# Shaping a nanobody against a FeoA domain protein

An arginine projects from a helix of the target, offering a binder both a positive charge and a long side chain to lean against. An aspartate lies one turn away, and nearby a strand runs beside a hydrophobic patch. The target is a FeoA domain protein from an unclassified Methanothrix, and the binder is a nanobody. All structures and outcomes here are computed rather than measured, and real binding may differ.

Target sequence: MNSSGSVRGAGTPLALLPQGSEGIVKHVAADAVASGRLADIGLVPAARVRILISRPPGDLLVMVKQTRIALDREIAMKIIVKEDDAR

Starting nanobody: QVQLVESGGGSVQAGGSLRLSCAASGQTFSIYMMGWFRQAPGKEREGVAALSTISGRPYYADSVKGRFTVSLDNAKNTVYLQMNSLKPEDTALYYCAAEIVLSSSPFSAKSYDYWGQGTQVTVSA

Predicted starting complex, target first:
């Protein structure tokens, strides 16, 4: 078992994954406005996301499909992911 | 870098209409949201309307819902704010702004990275 930090689907905020990590979105813990903004760029349940740059307290750069997306850390805290074993 | 130029401000009587334009140039492919803000004398700058450049989804402050419409002309990289049924309370300096780091709120001025010079809207009773 190589699961890191996720037990029984608890999930981890995207902002807390280390640089280079990859995950699959479980849900977005945000209000309708923020959830809609994330949906616009493909950050929805089941989406695959990889952390390209994450250096607290700075913004995140992530990869969603083939697109680099800059996220502020506050909204990235609201994206709950599970680590993907198929890295 | 992104440059923003507003136009279309002016004076109208209450009940009138104006259309503001914001032409964006430079590295416009990185913009996630175009926002309209306004600042009246003695008041803090407030968000009015915003538009996702990805989905076309608009956002409106409660005070302008049903009266203002934001839209985008992709061919011209220009965002518009159609303002109908104007009230004296709408008198303000209106700013266009661009967001290149996605944030949770369309109306937090701190989340917008580039700003235009502003265009004055004056609504007389």
């Amino acid at each position: 078992m190589n699961s890191s930090g996720s037990v029984r689907g608890a999930g981890t905020p995207l902002a807390l994954l280390p640089q280079g990590s990859e995950g699959i979105v479980k849900h977005v813990a945000a209000d309708a406005v923020a959830s809609g903004r994330l949906a616009d760029i493909g950050l929805v349940p089941a989406a695959r996301v990889r952390i390209l740059i994450s250096r607290p307290p700075g913004d995140l750069l992530v990869m969603v499909k083939q697109t680099r997306i800059a996220l502020d850390r506050e909204i990235a805290m609201k994206i709950i992911v599970k680590e993907d074993d198929a890295r | 870098q992104v440059q923003l130029v507003e136009s279309g401000g002016g004076s109208v009587q209450a009940g009138g209409s104006l259309r503001l334009s914001c032409a964006a140039s430079g590295q416009t492919f990185s913009i996630y949201m175009m926002g309209w803000f306004r600042q009246a004398p003695g008041k803090e700058r407030e968000g009015v309307a915003a538009l996702s450049t990805i989905s076309g989804r608009p956002y409106y402050a409660d005070s302008v819902k049903g009266r203002f419409t934001v839209s985008l002309d992709n061919a011209k990289n220009t965002v518009y704010l159609q303002m109908n049924s104007l009230k004296p309370e709408d008198t303000a300096l209106y700013y266009c702004a661009a967001e290149i780091v996605l944030s949770s709120s369309p109306f937090s001025a701190k989340s917008y990275d580039y700003w235009g010079q502003g265009t004055q809207v004056t609504v007389s009773a």

Numbering runs sequentially along each chain, without an antibody scheme. The arginine, target Arg37, meets binder Met33, Glu99 and Ser103. The aspartate, target Asp40, faces the binder's CDR2 loop, while CDR3 lies along target Ala70 to Asp72. Each variant is built on the running best, initially the starting nanobody.

## 1. V101I/L102V

Think of V101I/L102V as a predicted downgrade to binding. In CDR3, Ile101 keeps the valine's partners. Binder Val102 retains backbone hydrogen bonds to target Ala70 and Asp72, but the shorter side chain no longer reaches Ile75. Binder Tyr32 also shifts its hydrogen bond from the backbone of target Ala70 to that of Arg68. Neither edit can be singled out.

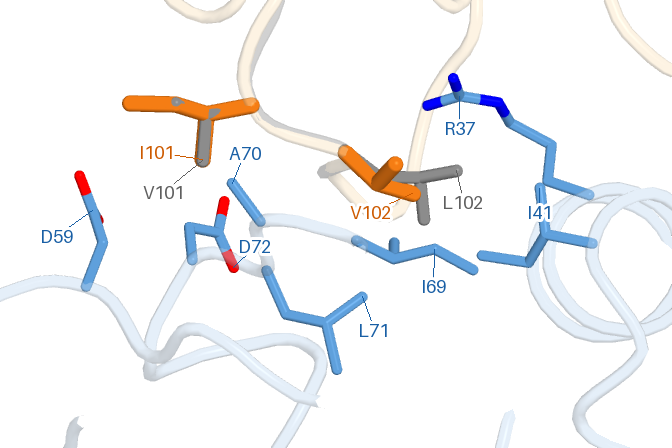
V101I/L102V, with old side chains in gray, new ones in orange and target residues, including Ile41, Ala70 and Leu71, in blue. These views use one predicted model apiece and draw its polar contacts as dashes; a bond that most other predictions lack is treated as absent in the text.

## 2. E99G/L102V

Given E99G/L102V, the model would expect greatly diminished binding, and it cannot place the nanobody reliably. In the running best, CDR3 Glu99 forms a salt bridge with target Arg37. Glycine has no charge to offer and loosens the loop, a plausible cause, although the leucine is shortened too.

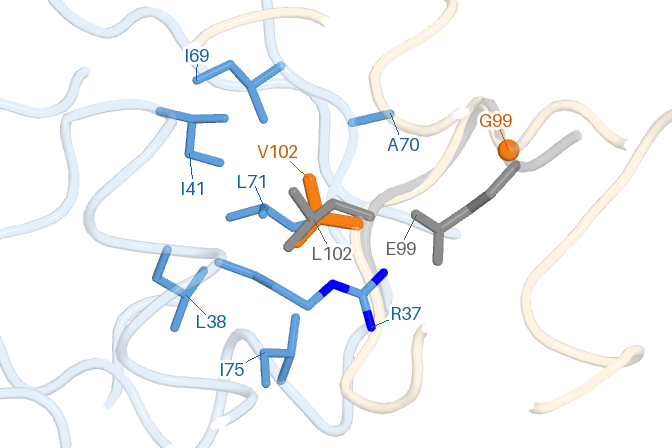
E99G/L102V near target Arg37, Ile41 and Leu71.

## 3. L102N/S104R

At a glance, L102N/S104R seems to hurt predicted binding badly, and no dependable complex emerges. Binder Leu102 ordinarily rests among target Ile41, Leu71 and Ile75, with binder Ser104 also against Ile75. A polar amide and a long charged side chain probably suit this hydrophobic patch poorly.

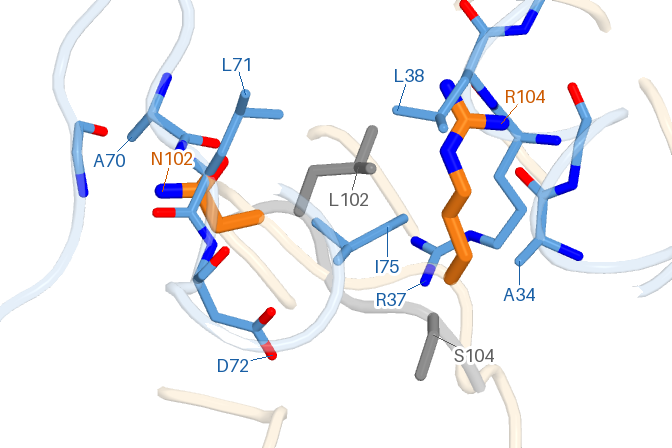
L102N/S104R laid onto the earlier design's pose, near target Arg37, Leu71 and Ile75.

## 4. I54R/Y59T/V101I/S103N

Think of I54R/Y59T/V101I/S103N as a large downgrade to modelled binding, with the docking left uncertain. Beforehand, binder Ile54 touches target Asp40, binder Tyr59 covers target Val33, binder Val101 lies along the strand, and binder Ser103 hydrogen-bonds to target Arg37. With so much of the site disturbed, the cause is unresolved.

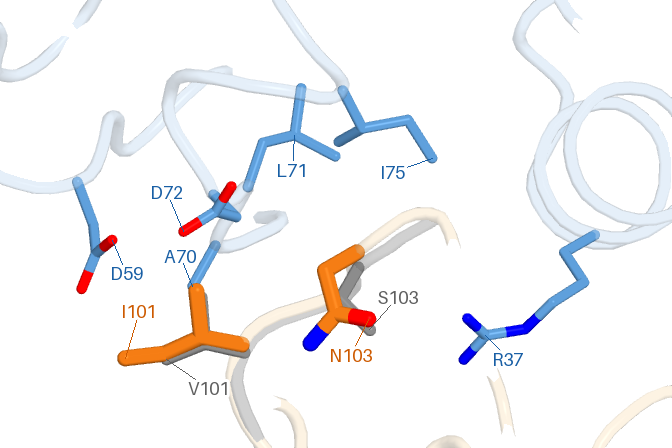
V101I/S103N beside target Arg37, Asp59 and Asp72.

## 5. S52N/I100V/L102V/S111G

Given S52N/I100V/L102V/S111G, the model would expect much weaker binding and finds no convincing arrangement. Binder Ile100 and Ser111 only graze the target to begin with, whereas Leu102 sits in the hydrophobic patch and Ser52 hydrogen-bonds to target Asp40. The larger asparagine may not fit that bond, but its effect is not isolated.

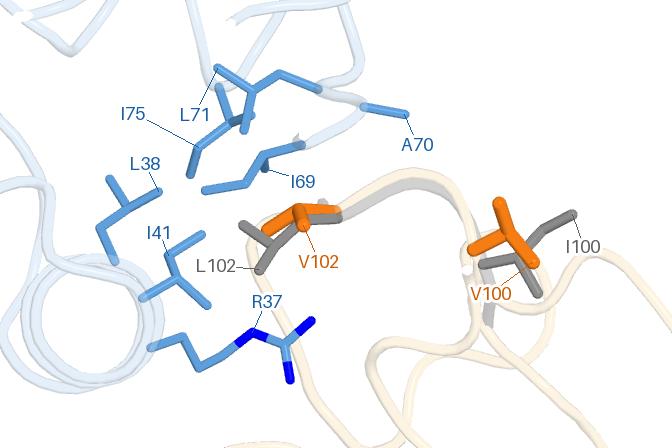
I100V/L102V near target Ile41, Ala70 and Leu71.

## 6. S55T/R57N

On a first reading, S55T/R57N seems to hurt predicted binding. Both CDR2 positions face target Asp40. Binder Thr55 still touches it but lacks the serine's hydrogen bond, and Asn57 gives up the arginine's salt bridge without finding a lasting partner. The carboxylate appears to favor a well-placed donor and a positive charge.

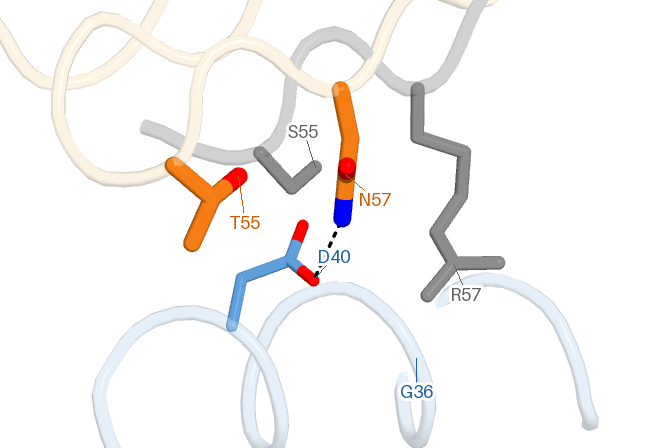
S55T/R57N beside target Gly36 and Asp40.

## 7. S52D/E99D/L102P/S111N

Think of S52D/E99D/L102P/S111N as a severe predicted downgrade. With no trustworthy pose, only chemistry suggests why. Binder Asp52 would bring like charge toward target Asp40, and binder Asp99 has less reach toward target Arg37. Proline at binder position 102 lacks the backbone NH useful for strand pairing. Position 111 is peripheral.

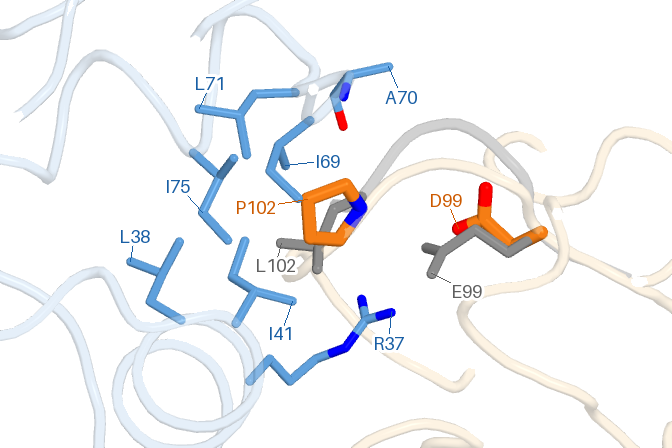
E99D/L102P laid onto the earlier design's pose, near target Arg37, Ala70 and Leu71.

## 8. R57N/V101W

Given R57N/V101W, the model would expect sharply diminished binding, with no settled placement. R57N again removes the charge that pairs with target Asp40. Variant 6 still docks with that edit, so the bulky binder Trp101 may add to the damage by crowding target Asp59 and Ala70 to Asp72.

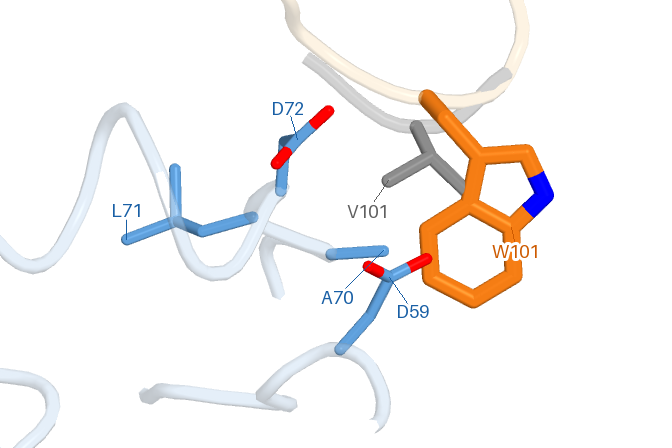
V101W beside target Asp59, Ala70, Leu71 and Asp72.

## 9. S55G/L102P/S103T/S111K

In brief, S55G/L102P/S103T/S111K seems to hurt computed binding severely, leaving no reliable contacts to inspect. Binder Gly55 lacks the hydroxyl that bonds to target Asp40, and proline again threatens the strand pairing. Binder Thr103 adds a branch near target Arg37, and binder Lys111 adds charge at the rim. Any of these could contribute.

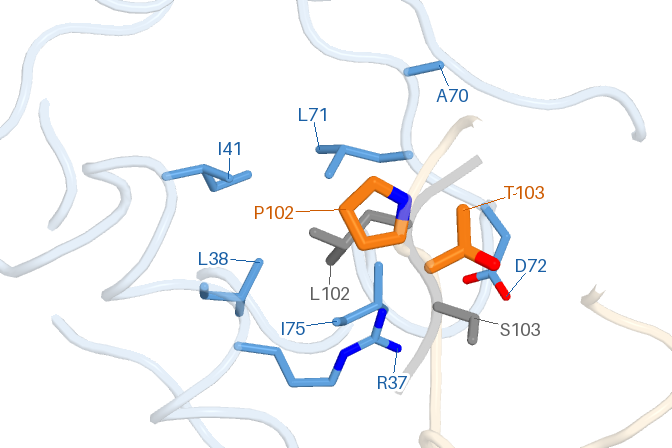
L102P/S103T laid onto the earlier design's pose, near target Arg37, Ala70 and Asp72.

## 10. M33A/L102V

Think of M33A/L102V as a predicted upgrade to binding; it becomes the running best. In CDR1, Ala33 only brushes target Arg37, where methionine pressed against it. Binder Tyr32 leaves target Ile69 and Ala70 to lie against Arg37 and Ile41, hydrogen-bonding to the arginine's backbone. Binder Val102 loses target Ile75 but keeps its strand pairing.

Because L102V also appears in poorer variants, the room freed by alanine is an attractive explanation, though M33A is not tested alone.

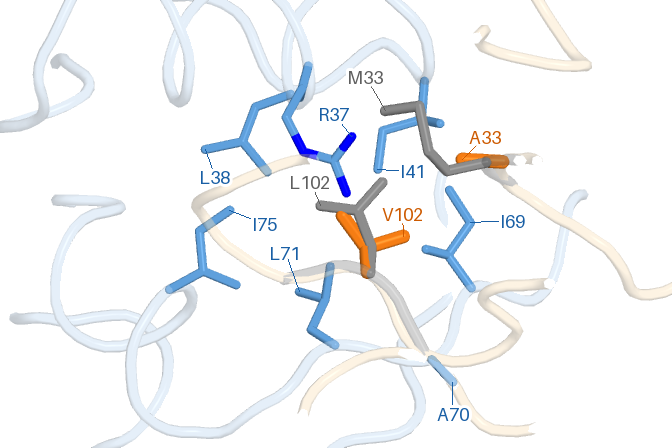
M33A/L102V near target Arg37, Ile41 and Leu71.

## 11. Y32H/V101I

Given Y32H/V101I, the model would expect improved binding, and both edits join the running best. Binder His32 makes only glancing contact with target Arg37, giving up the tyrosine's packing and hydrogen bond. Binder Ile101 meets the same target residues as valine: Asp59, Ala70, Leu71 and Asp72. These contacts do not explain the gain, and V101I also features in variants 1 and 4, so context may matter.

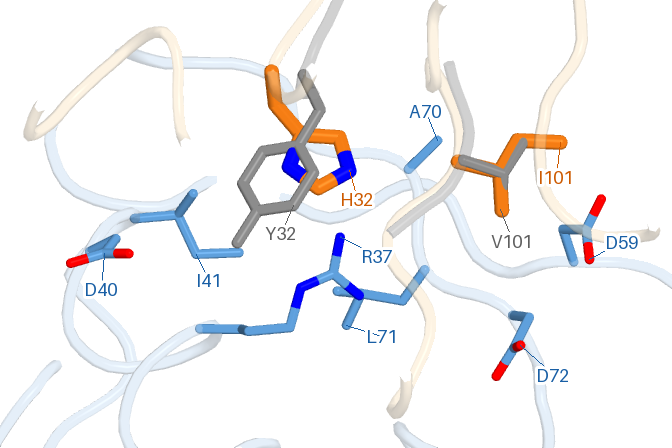
Y32H/V101I near target Arg37, Ile41, Asp59 and Leu71.

## 12. S104Y/S105D

At a glance, S104Y/S105D seems to hurt predicted binding greatly. In CDR3, Tyr104 lies against target Ala34 and Glu74 instead of Ile75, and binder Asp105 loses the backbone hydrogen bond that serine made with target Arg37. The aromatic ring may be too large for the serine's niche, although this pair cannot separate the two effects.

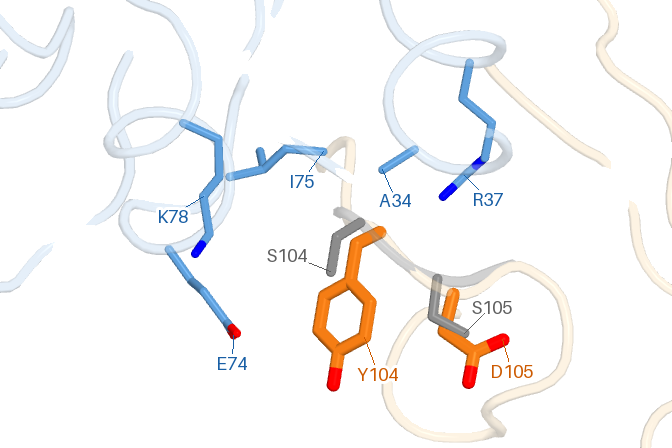
S104Y/S105D near target Ala34, Arg37, Glu74 and Ile75.

## 13. V102F/P106D

Think of V102F/P106D as a large downgrade to expected binding. Binder Phe102 keeps the strand pairing and extends its reach to target Arg37, Leu38 and Ile75. Binder Asp106, however, abandons the proline's contacts with target Val33 and Arg37, and binder Tyr59 also leaves Val33. Losing the rigid, nonpolar proline may outweigh the added packing, or phenylalanine may itself crowd the patch.

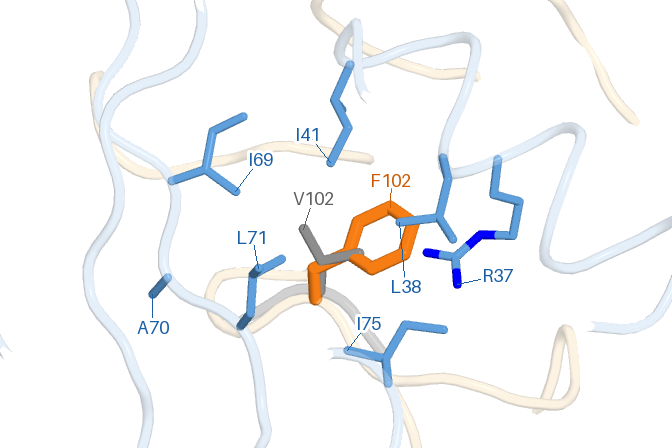
V102F among target Arg37, Leu38, Ile41, Leu71 and Ile75.

## 14. S52D/Y59Q/E99T/I101T

Given S52D/Y59Q/E99T/I101T, the model would expect far weaker binding and offers no credible complex. The binder loses the Glu99 charge that pairs with target Arg37 and the Tyr59 ring that covers target Val33 and Arg37. It also gains an acid near target Asp40 and a smaller, polar side chain along the strand. Each is a plausible liability.

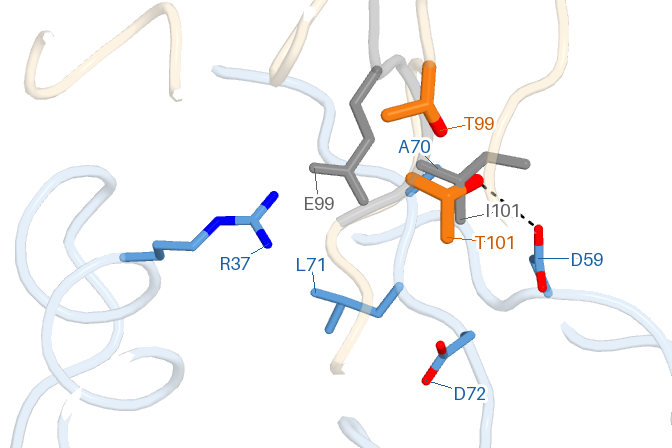
E99T/I101T near target Arg37, Asp59 and Leu71.

## 15. H32Y/R57H

On a first reading, H32Y/R57H seems to hurt modelled binding badly. The restored binder Tyr32 touches target Ile69 and hydrogen-bonds to the backbones of Arg68 and Ala70. Binder His57 stays against target Asp40 but forms no salt bridge, and binder Tyr59 slips off target Val33. Histidine is short and mostly neutral, so the lost charge pair is a reasonable suspect, in line with both R57N variants.

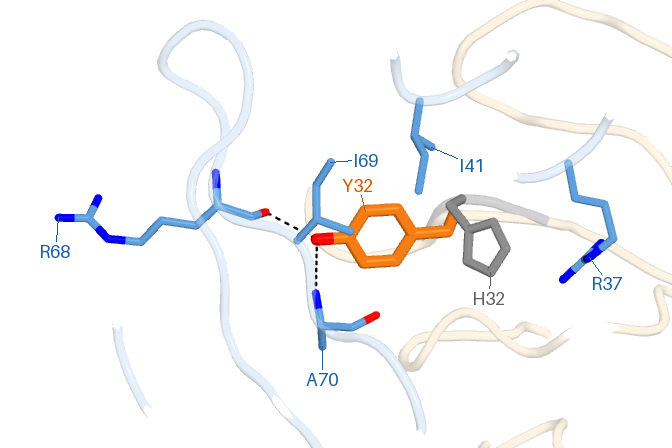
H32Y near target Arg68, Ile69 and Ala70.

## 16. A33E/V102M/S104G/S105D

Think of A33E/V102M/S104G/S105D as a steep predicted downgrade. Binder Glu33 gains a salt bridge with target Arg37, and binder Met102 keeps the valine's partners. Binder Gly104 merely skims target Ile75 and its surroundings, while binder Asp105 loses the backbone bond to the arginine. Glycine may loosen the loop; whatever the cause, another charge pair does not rescue this combination.

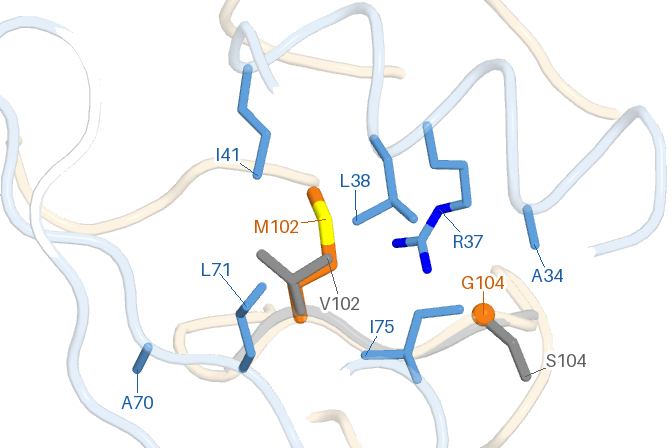
V102M/S104G near target Ala34, Ile41, Leu71 and Ile75.

## 17. F29S/T53L/I100L/S105D

Given F29S/T53L/I100L/S105D, the model would expect improved binding, and all four edits enter the running best. Binder positions 29 and 53 have no lasting target contact before or after, and position 100 still only grazes target Ala70. Binder Asp105 again loses the backbone bond to target Arg37.

The new contacts arise elsewhere. Binder Ile54 meets target Ile41, binder Tyr59 bonds to the backbone of target Gly36, and binder Ser104 trades target Ile75 for a hydrogen bond to Lys78. The benefit may therefore come indirectly, through loop positioning. S105D is tolerated here, which shifts suspicion in variants 12 and 16 toward its companions, including the edits to Ser104.

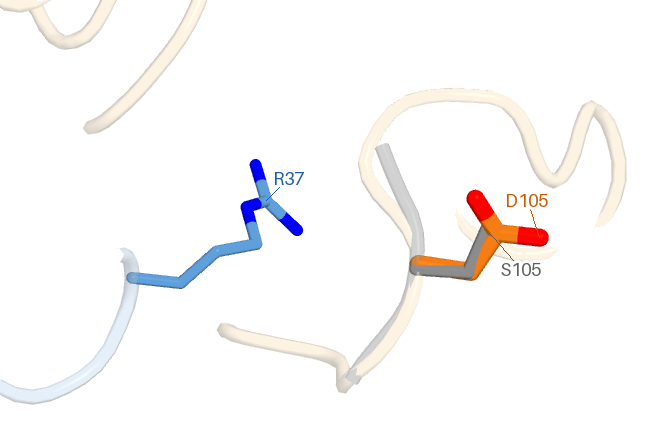
S105D beside target Arg37.

## 18. I101L/D105G

In brief, I101L/D105G seems to hurt predicted binding severely. Binder Leu101 keeps the isoleucine's partners, Gly105 recovers the backbone bond to target Arg37, and binder Lys110 gains a salt bridge with target Asp72. Meanwhile, binder Ser52 and Arg57 lose their packing against target Asp40, and binder Tyr59 loses its bond to target Gly36. Gains in CDR3 may come at the expense of CDR2.

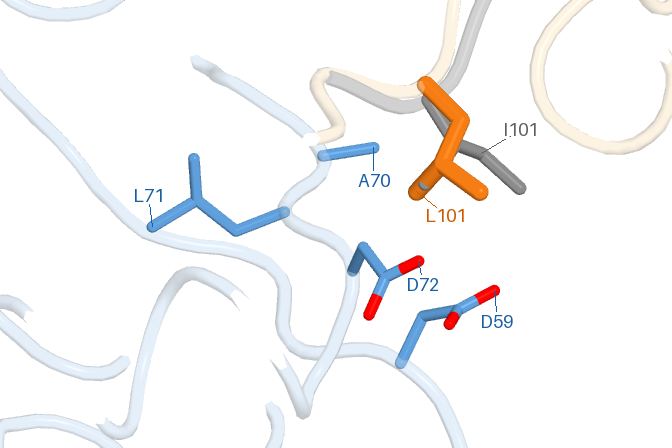
I101L beside target Asp59, Ala70, Leu71 and Asp72.

## 19. S104A/P106Q

Think of S104A/P106Q as a large downgrade to computed binding. Binder Ala104 has no hydroxyl to bond with target Lys78. Binder Gln106 still touches target Arg37 but not Val33, and binder Tyr59 loses its bond to the arginine's backbone. Both the serine's hydroxyl and the proline's rigidity plausibly matter, though their shares are unknown.

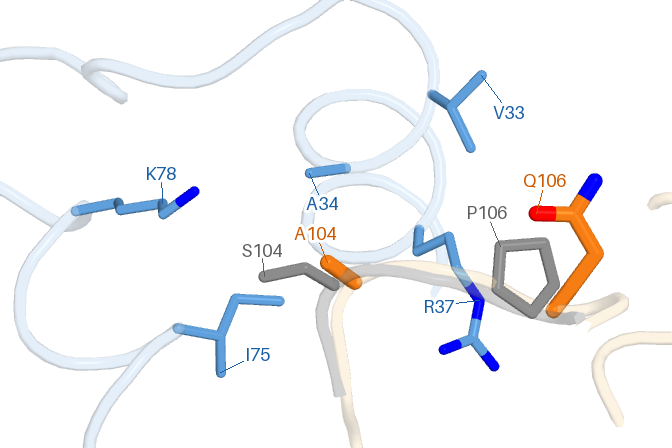
S104A/P106Q near target Val33, Arg37 and Lys78.

## What this target wants from a binder

The overall best is variant 17, which carries F29S/Y32H/M33A/T53L/I100L/V101I/L102V/S105D and is predicted to bind far better than the starting nanobody.

Final nanobody: QVQLVESGGGSVQAGGSLRLSCAASGQTSSIHAMGWFRQAPGKEREGVAALSLISGRPYYADSVKGRFTVSLDNAKNTVYLQMNSLKPEDTALYYCAAELIVSSDPFSAKSYDYWGQGTQVTVSA

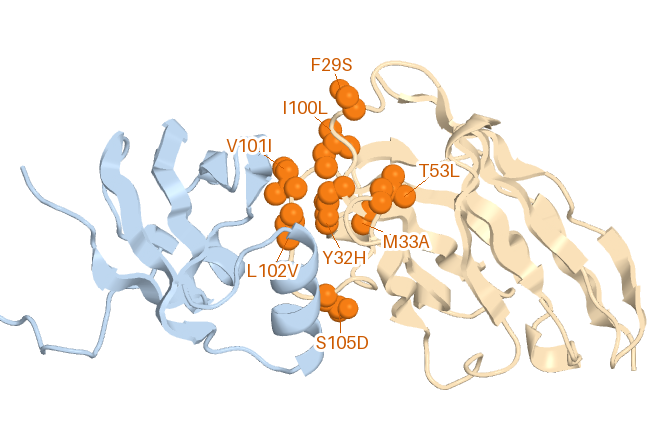
The whole final complex, with the target pale blue, the binder pale orange and side chains that differ from the start as orange spheres.

The predictions favor a binder that surrounds target Arg37, with an acid at position 99, a small hydrogen-bonding serine at 103, and the rings of Tyr59 and Pro106, which also cover target Val33. Nearby, the best design has histidine at binder position 32 and a small alanine at 33. For target Asp40, the predictions favor small hydroxyl side chains at binder positions 52 and 55, a positive Arg57 and a hydrogen bond from Tyr59.

Along the target strand, they favor compact, branched hydrophobic residues. Binder Ile101 lies against the strand, while Val102 touches target Ile41 and Leu71 and pairs its backbone with Ala70 and Asp72. Binder Ile54 adds packing against target Ile41, and binder Ser104 supplies a hydroxyl for target Lys78.

Every variant combines edits, so these preferences remain inferences. With that caution, the predictions argue against removing either salt bridge, placing an acid at binder position 52, putting aromatic or polar side chains at 101 or 102, introducing proline at 102, or replacing Ser104 or Pro106.